# Side-chain swaps in a nanobody against an AraC family regulator

A surface that mixes aromatic, aliphatic and charged side chains sets a binder two chemical tasks: it must bury nonpolar groups, and it must compensate any polar group that it screens from water. The site considered here presents such a mixture across helices and loops. It belongs to an AraC family transcriptional regulator from Bacillota, and the sequence shown may be a single domain of that protein.

Target sequence: MSFYHILEYIDSHSSEPLEVQELARLCHMSYSHFAKLFRENYGRSCKEYIKYIRLNKAQDLLVNSDLDIDYIAQETGFYDSSHFIRQYKSWRGITPKQERKFIVS

Starting nanobody (VHH): QVQLVEYGGGSVQAGGYLRLSCVASGSVSSIYETGWYRQAPGKERELVASIFSSGRTRYADSVKGRFTISRDNAKNTVYLQMNSLKPEDTAVYYCAAFVKDPFGDQYWGQGTQVTVSS

Here is the predicted structure of the unmutated complex.
């Protein structure tokens, strides 16, 4: 797989286990070469990209459904609900539970 | 790259009003949500109000009925009208913009002080 198609691959496989080492292998690169090239091309780590794609998808589910927080974490590729909650809050400034809350005026 | 500047902070007496402005510049077309957050000394930062590109709004329980968030797309400005101010509204108020994107970028203003005296 060409390195320049890796973002599309990550987008379409984000709900599955994604190891950066396996992504490097798919591109026929060592881990360290892949990590360096990814940061050079996108300014951020591959781990960060995977995290934010998952967080964006989780946000869509939070806003558009009544699905359980633990279920959303699992369905968007997070294995640990506690880690999901911390990452979401770090990103959004509020927890997933708070994100779901609406006050209709 | 988005830059945010807050205006309108200051000191007022309880029962008074203020209007905060958050002016966005740069790559503003990618913003999907702009919000006002506040942080009082010794407390966690909390959401006050936010407005989505769709026009949906949301408010913290503590400000419902007193604060109104609005947007002027022509000026790339989001406003927070704060009425019936209370001493517990005293905090640094921050504007935040969230972009939908490959990396979930978020941008914050420098903050503006709001002080409500009894």
């Amino acid at each position: 797989m060409s390195f320049y198609h890796i973002l599309e691959y990550i987008d379409s496989h984000s709900s599955e286990p994604l190891e950066v080492q396996e992504l490097a292998r798919l591109c026929h690169m060592s881990y360290s070469h892949f990590a360096k090239l990814f940061r050079e091309n996108y300014g951020r780590s591959c781990k960060e990209y995977i995290k934010y794609i998952r967080l964006n998808k989780a946000q869509d589910l939070l806003v558009n459904s009544d699905l359980d927080i633990d279920y959303i974490a699992q369905e968007t590729g997070f294995y640990d609900s506690s880690h999901f909650i911390r990452q979401y809050k770090s990103w959004r400034g509020i927890t997933p539970k708070q994100e779901r809350k609406f006050i209709v005026s | 790259q988005v830059q945010l500047v807050e205006y309108g902070g200051g000191s007022v007496q309880a029962g008074g009003y203020l209007r905060l402005s958050c002016v966005a510049s740069g790559s503003v077309s990618s913003i999907y949500e702009t919000g006002w957050y506040r942080q009082a000394p010794g407390k966690e930062r909390e959401l006050v109000a936010s407005i989505f590109s769709s026009g949906r709004t949301r408010y913290a329980d503590s400000v419902k009925g007193r604060f109104t968030i609005s947007r002027d797309n022509a000026k790339n400005t989001v406003y927070l009208q704060m009425n019936s101010l209370k001493p517990e509204d005293t905090a640094v108020y921050y504007c935040a913009a969230f972009v939908k994107d490959p990396f979930g970028d978020q941008y914050w203003g420098q903050g503006t002080q709001v002080t409500v005296s009894s």

Residues are numbered sequentially along each chain rather than by an antibody convention, and CDR1 to CDR3 are the nanobody's variable loops. All structures and binding effects come from computation, not experiment. Each design is built on the running best and compared with it. The first running best is the starting nanobody, which cannot be placed on the target with confidence.

## K100L

The CDR3 swap K100L is predicted to impair binding. It replaces a flexible, positively charged side chain with a branched hydrocarbon. Neither version has a reliable placement on the target, so no contact explains the difference, and the starting nanobody remains the running best.

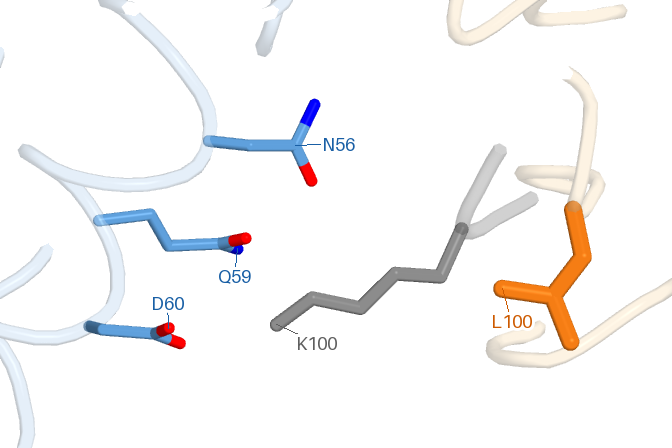
K100L near target Asn56, Gln59 and Asp60, with the old side chain in gray, the new one in orange and target residues in blue. Here and below, any dashes link polar atoms that lie close in one sampled model; the discussion ignores those that don't recur across predictions.

## F98D

F98D, also in CDR3, is predicted to be harmful. An aromatic ring gives way to a short carboxylate, which is costly to remove from water. The binding mode stays unresolved, leaving the cause uncertain, and the binder keeps Phe98.

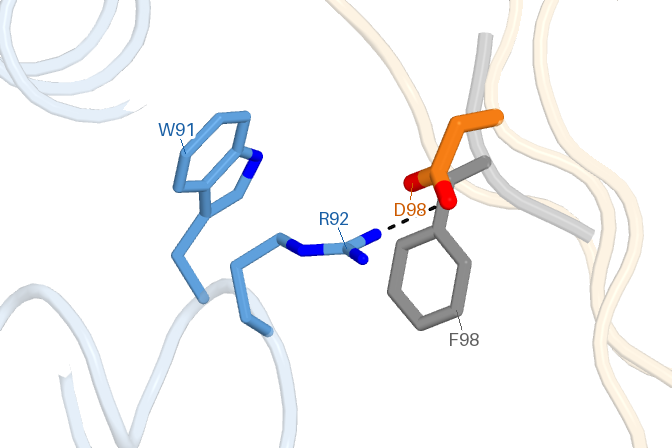
F98D beside target Trp91 and Arg92.

## Y32F + E33Q + Y59A + F98V

Together, these swaps are predicted to be damaging. CDR1 loses a hydroxyl and a negative charge, while CDR2 and CDR3 each exchange an aromatic ring for a smaller aliphatic group. With no dependable model of the complex, the loss cannot be traced to any one position. None of the swaps is retained.

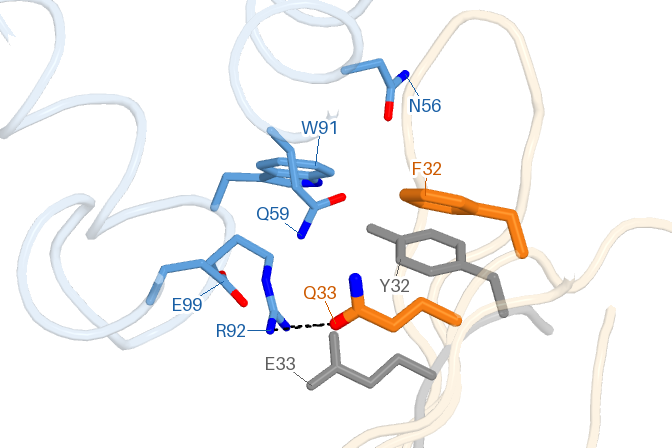
E33Q and Y32F, shown with target Asn56, Gln59, Trp91, Arg92 and Glu99.

## R58Y + P102E + F103I + G104I

This design is predicted to impair binding. It removes a positive charge from CDR2 and rewrites the Pro-Phe-Gly stretch of CDR3 as an acid followed by two β-branched residues. Replacing proline and glycine may alter the loop's shape, but the nanobody's position is too uncertain to support an explanation. The running best is unchanged.

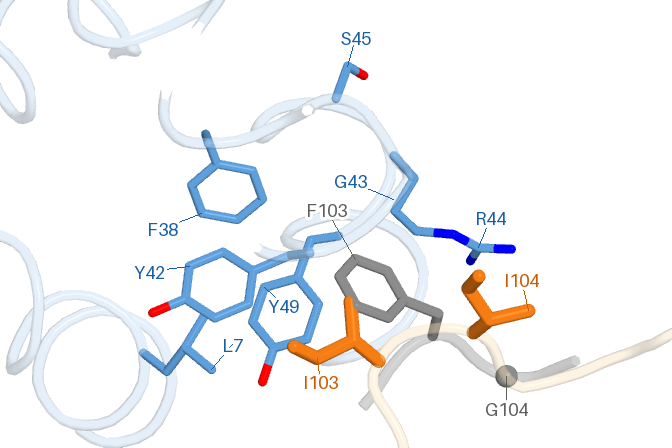
F103I and G104I near target Leu7, Phe38, Tyr42, Arg44 and Tyr49.

## F98N

F98N is predicted to be harmful. Asparagine resembles aspartate in size but is neutral, which suggests that charge alone does not account for the F98D result. Loss of the ring is common to both, although there are again no trustworthy contacts to examine. Phe98 stays.

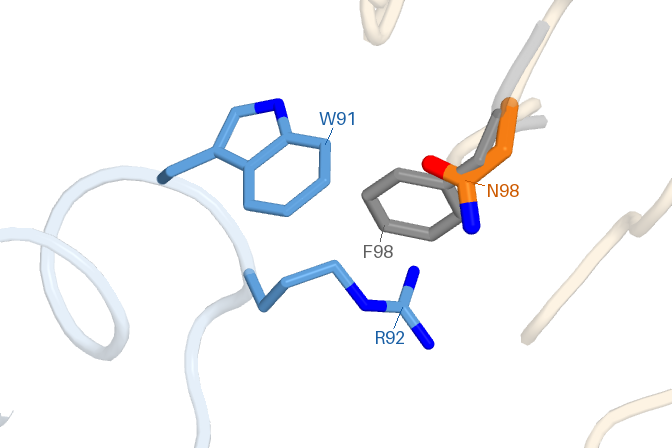
F98N beside target Trp91 and Arg92.

## G104F

G104F, in CDR3, is predicted to improve binding. The nanobody now adopts a defined position on the target. Where glycine offered no side chain, the ring of binder Phe104 lies against target Tyr52, Ile53, Asn56 and Trp91, and its backbone forms a hydrogen bond to Trp91.

This patch is largely aromatic and aliphatic, so a phenyl ring can cover it without burying a polar group. The ring plausibly anchors the loop, whose neighboring residues also engage the target: binder Phe103 meets an adjacent aromatic patch, and binder Asp105 pairs with target Arg44. This design becomes the running best.

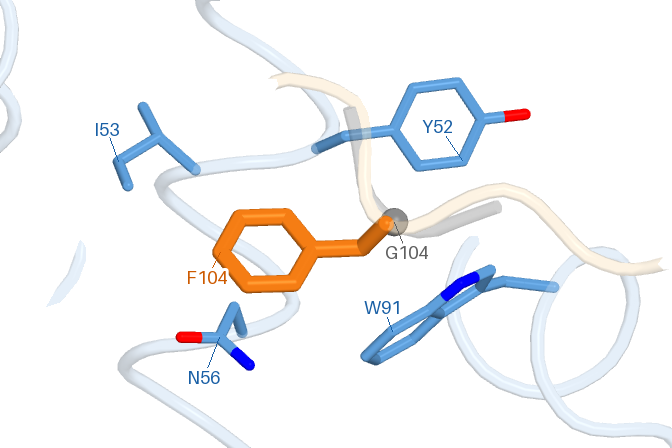
G104F among target Tyr52, Ile53, Asn56 and Trp91.

## Y59W + P102N + F103Y + F104L

This combination is predicted to be severely damaging. In the running best, binder Tyr59 only grazes target Phe102, and binder Pro102 rests on target Tyr49. Binder Phe103 sits among target Phe38, Tyr42, Arg44, Glu48 and Tyr49, next to the patch held by binder Phe104.

After the swaps, the complex is no longer well defined. Making two nonpolar contact residues more polar while removing the ring at position 104 probably disrupts CDR3 packing, though the individual contributions cannot be separated. The design is discarded.

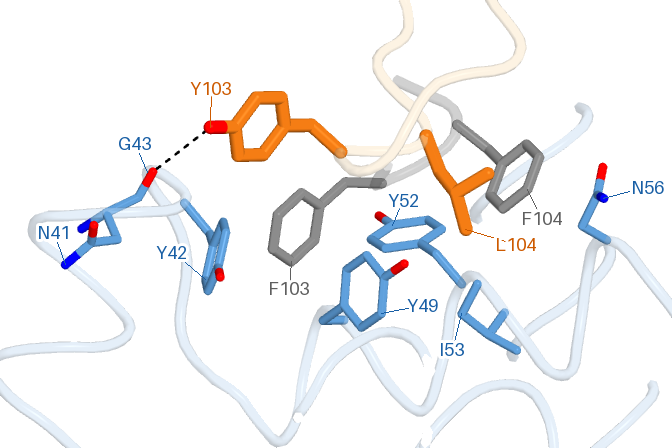
F103Y and F104L with target Tyr42, Tyr49, Tyr52, Ile53 and Asn56.

## T57S + Y59F + F103Y + D105E

These swaps are predicted to impair binding sharply. Each is chemically conservative, yet the nanobody loses its defined placement. Beforehand, binder Thr57 shares a main-chain hydrogen bond with target Ser105, binder Tyr59 and Phe103 make the contacts just described, and binder Asp105 forms a salt bridge with target Arg44.

A longer acid may misalign that bridge, or the added hydroxyl at position 103 may fit poorly. F103Y also appears in the preceding design, but never alone, so it remains only a suspect. The running best stands.

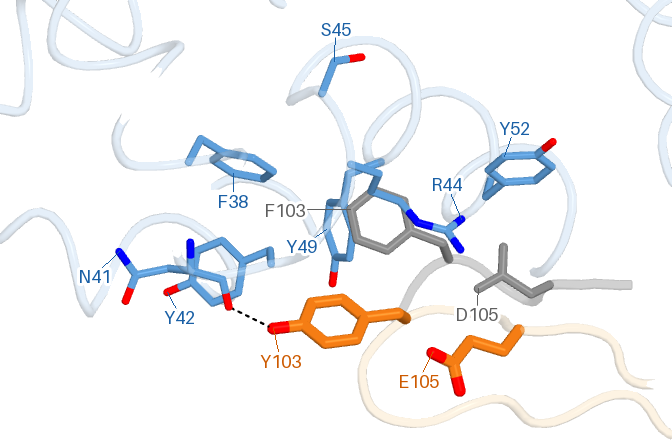
F103Y and D105E near target Phe38, Tyr42, Arg44, Tyr49 and Tyr52.

## F103L

On its own, F103L is predicted to be harmful. The original ring contacts three aromatic residues of the target, Phe38, Tyr42 and Tyr49, along with Arg44 and Glu48. With leucine, no reliable binding mode remains. Because leucine is also nonpolar, the position appears to need the size or flat shape of phenylalanine as well as its hydrophobicity. The binder keeps Phe103.

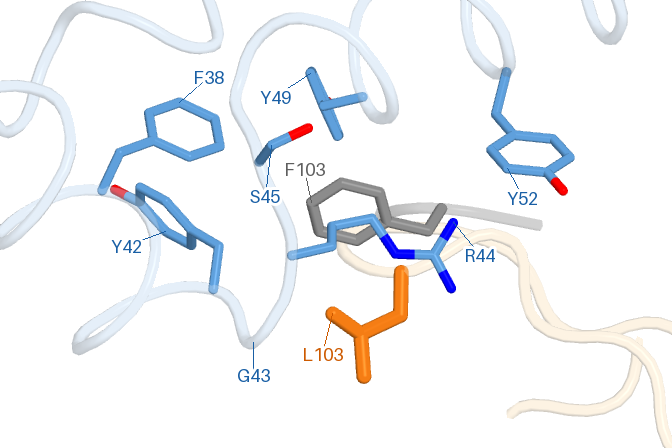
F103L with target Phe38, Tyr42, Arg44, Tyr49 and Tyr52.

## E33I + R58H + P102A + F103S

This design is predicted to be strongly damaging. In the running best, binder Glu33 pairs with target Arg92, while binder Arg58 pairs with target Glu99 and leans on target Phe102. Each also lies near a like charge, Glu33 near Glu99 and Arg58 near Arg92, so they form a compact network of attractions and repulsions.

The swaps remove the binder's side of this network and shrink the CDR3 residues that cover target Tyr49 and its neighbors. The placement becomes uncertain, and either disturbance could be responsible. Nothing is carried forward.

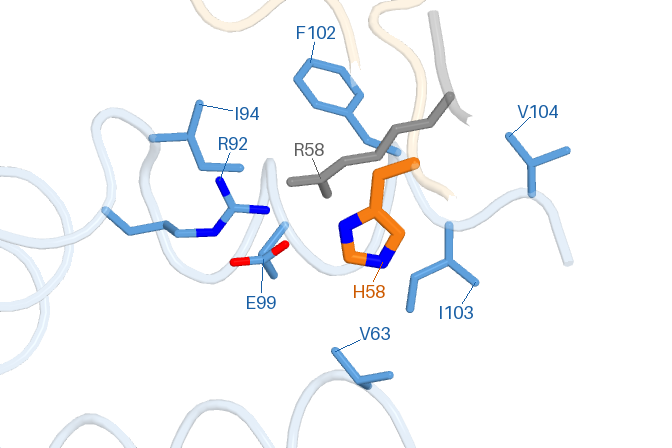
R58H near target Arg92, Ile94, Glu99, Phe102 and Val104.

## F104D

F104D is predicted to impair binding. The aspartate keeps no lasting contact with the target, giving up both the packing around target Tyr52, Ile53, Asn56 and Trp91 and the backbone hydrogen bond. A small, charged group is presumably a poor match for that mostly nonpolar patch.

The nanobody also shifts. Binder Phe103 gains a backbone hydrogen bond to target Arg44 but leaves target Glu48, and binder Asp105 trades its salt bridge with Arg44 for a hydrogen bond to Trp91. Binder Leu47, in the framework, separates from target Phe102. The new hydrogen bonds evidently do not make up for these losses, and Phe104 is retained.

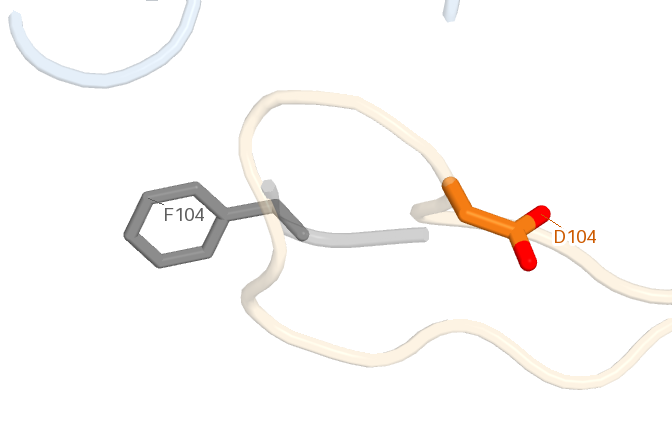
F104D, with the old binder laid onto the new pose and no target residue close enough to be drawn.

## R58Y + F98W + F104N + D105Y

Combined, these swaps are predicted to be very harmful. They remove the charges behind the salt bridges from binder Arg58 to target Glu99 and from binder Asp105 to target Arg44. They also enlarge binder Phe98, which lies against target Arg92, and replace the Phe104 ring with a small amide.

No dependable complex results. The outcome agrees with F104D, but too much changes at once to blame that position alone. The running best is kept.

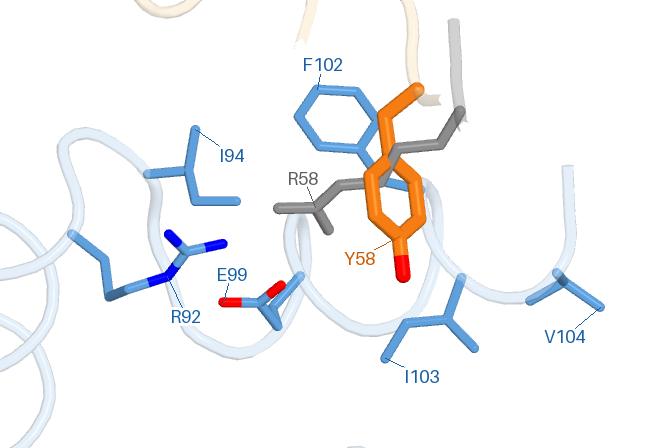
R58Y near target Arg92, Ile94, Glu99, Phe102 and Val104.

## P102L

P102L, in CDR3, is predicted to improve binding substantially. Binder Pro102 touches only target Tyr49, whereas leucine keeps that contact and extends to target Leu7 and Tyr42. The longer hydrocarbon probably buries nonpolar surface that proline cannot reach, and releasing proline's backbone constraint may also help the loop settle.

Glutamate, asparagine and alanine would supply less nonpolar surface here, although each appeared only alongside other swaps. With three consecutive hydrophobic residues at positions 102 to 104, this design becomes the running best.

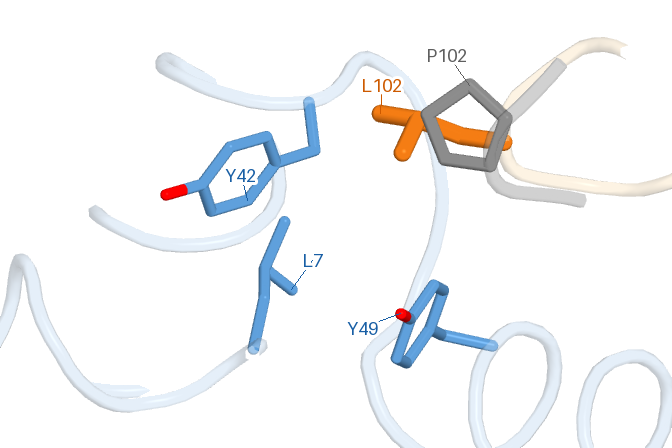
P102L with target Leu7, Tyr42 and Tyr49.

## V28T + S54D + K100N + Q106T

This set of swaps is predicted to be advantageous. Binder positions 28, in CDR1, and 54, in CDR2, have no persistent target contact before or after. In CDR3, Asn100 gives up the marginal contact that Lys100 made with target Asn56.

The clearest change is at binder position 106. Glutamine lay against target Trp91 and hydrogen-bonded to the backbone of target Ser90, while threonine bonds to the backbone of Trp91 instead. A shorter side chain may hold such a bond with less loss of flexibility, but no design isolates it, and the contacts do not settle the source of the gain. All four swaps enter the running best.

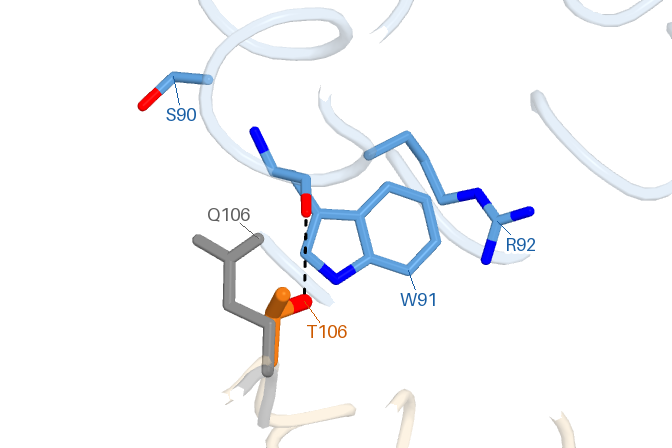
Q106T beside target Ser90, Trp91 and Arg92.

## D105Y

The CDR3 swap D105Y is predicted to be highly damaging. Tyrosine still lies against target Arg44 but cannot form the aspartate's salt bridge, and binder Leu102 loses its contact with target Tyr49. The acid therefore seems both to complement the arginine and to help position the hydrophobic stretch beside it. Charge may not be the only requirement, since glutamate appeared here in an unfavorable combination. Asp105 is retained.

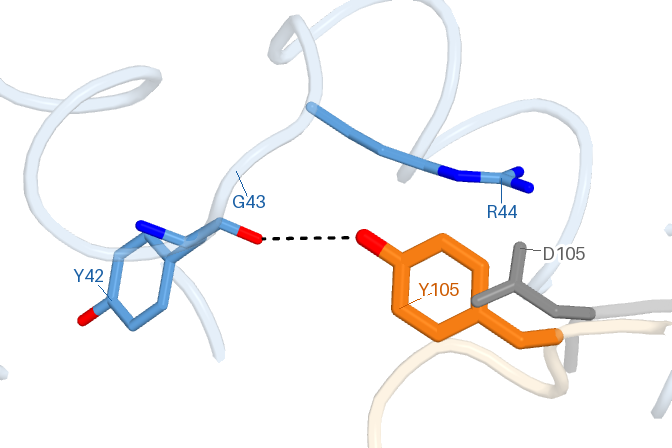
D105Y near target Tyr42, Gly43 and Arg44.

## F52N

F52N, in CDR2, is predicted to be tolerated, leaving binding about the same. Neither side chain makes a sustained contact with the target, which probably explains why so large a chemical change matters so little. With no clear gain, the running best keeps Phe52.

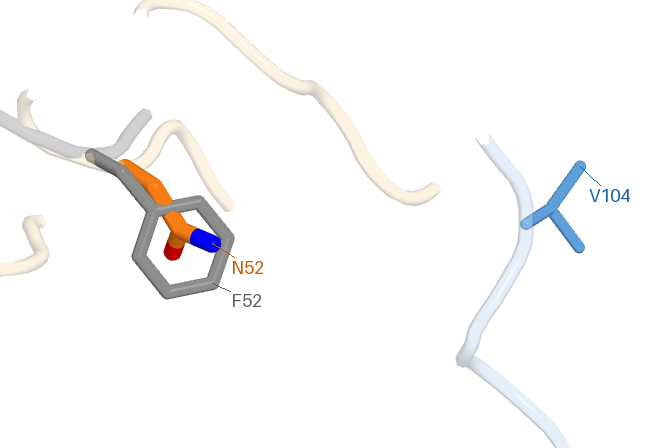
F52N near target Val104.

## R58W

R58W, also in CDR2, is predicted to impair binding. Tryptophan preserves the arginine's packing against target Phe102 and Val104 and removes the like-charge approach to target Arg92, but it forfeits the salt bridge with target Glu99. That bridge appears to be worth more than relief from the repulsion. Arginine, which offers both a packing surface and a charged tip, stays in place.

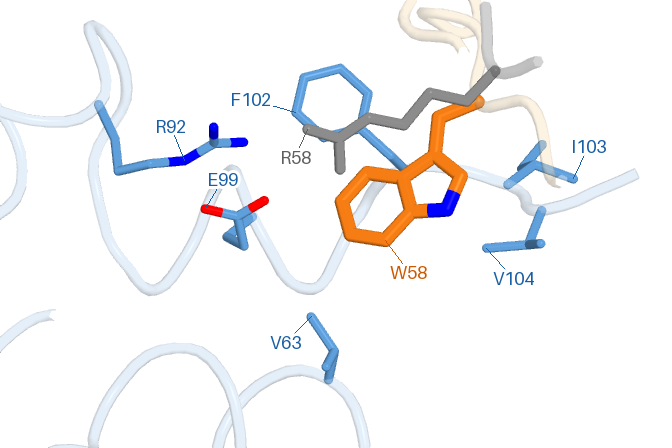
R58W with target Arg92, Glu99, Phe102 and Val104.

## E33W

The CDR1 swap E33W is predicted to be harmful. The salt bridge from binder Glu33 to target Arg92 is reduced to a glancing contact, and other charge pairs come apart too. Binder Glu44 loses target Lys89, while binder Arg58 moves away from both target Glu99 and Arg92.

In exchange, Arg58 hydrogen-bonds to the backbone of target Ile103, the backbone of binder Arg45 bonds to target Gln98, and binder Ser50 meets target Phe102. These gains appear insufficient, suggesting that Glu33 supports the wider charge network. The swap is not adopted.

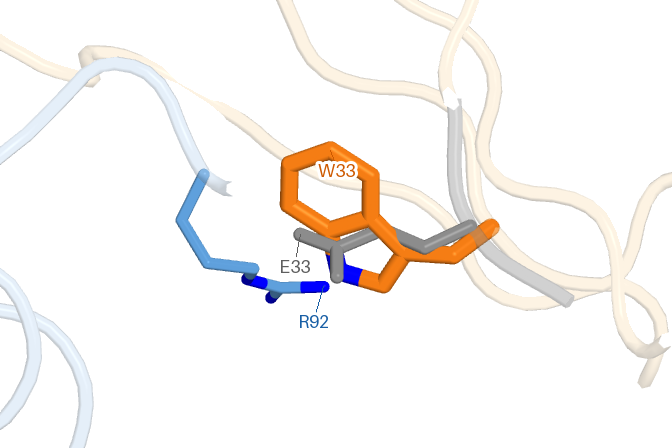
E33W beside target Arg92.

## The resulting design and what the target favors

The best design overall carries V28T + S54D + K100N + P102L + G104F + Q106T. It is predicted to bind far better than the starting nanobody, and its interface is modelled with confidence.

Final nanobody: QVQLVEYGGGSVQAGGYLRLSCVASGSTSSIYETGWYRQAPGKERELVASIFSDGRTRYADSVKGRFTISRDNAKNTVYLQMNSLKPEDTAVYYCAAFVNDLFFDTYWGQGTQVTVSS

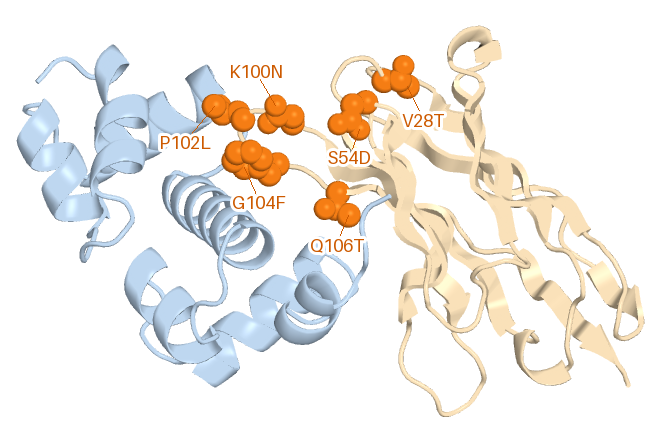
The final complex, with the target in pale blue, the binder in pale orange and side chains that differ from the start as orange spheres.

The predictions favor a hydrophobic CDR3 segment with a particular shape at each position. Binder Leu102 reaches target Leu7, Tyr42 and Tyr49. Binder Phe103 sets a flat ring against target Tyr42, Arg44, Glu48 and Tyr49, and binder Phe104 covers target Tyr52, Ile53, Asn56 and Trp91.

Around this core, they favor complementary charges: binder Asp105 for target Arg44, binder Glu33 for target Arg92, and binder Arg58 for target Glu99. Binder Phe98 also lies against Arg92, while binder Thr106 and Thr57 hydrogen-bond to the target backbone. The framework contributes as well, although it was never varied. Its Tyr37, Leu47 and Trp108 meet the target surface formed by Gly93, Ile94 and Phe102, and its Glu44 pairs with target Lys89.

On these predictions, the changes to avoid are shrinking the binder's rings at positions 98, 103 and 104 or replacing them with small polar groups, and exchanging the charges at 33, 58 and 105 for aromatic bulk. Binder position 52, which makes no lasting contact, appears to allow more freedom.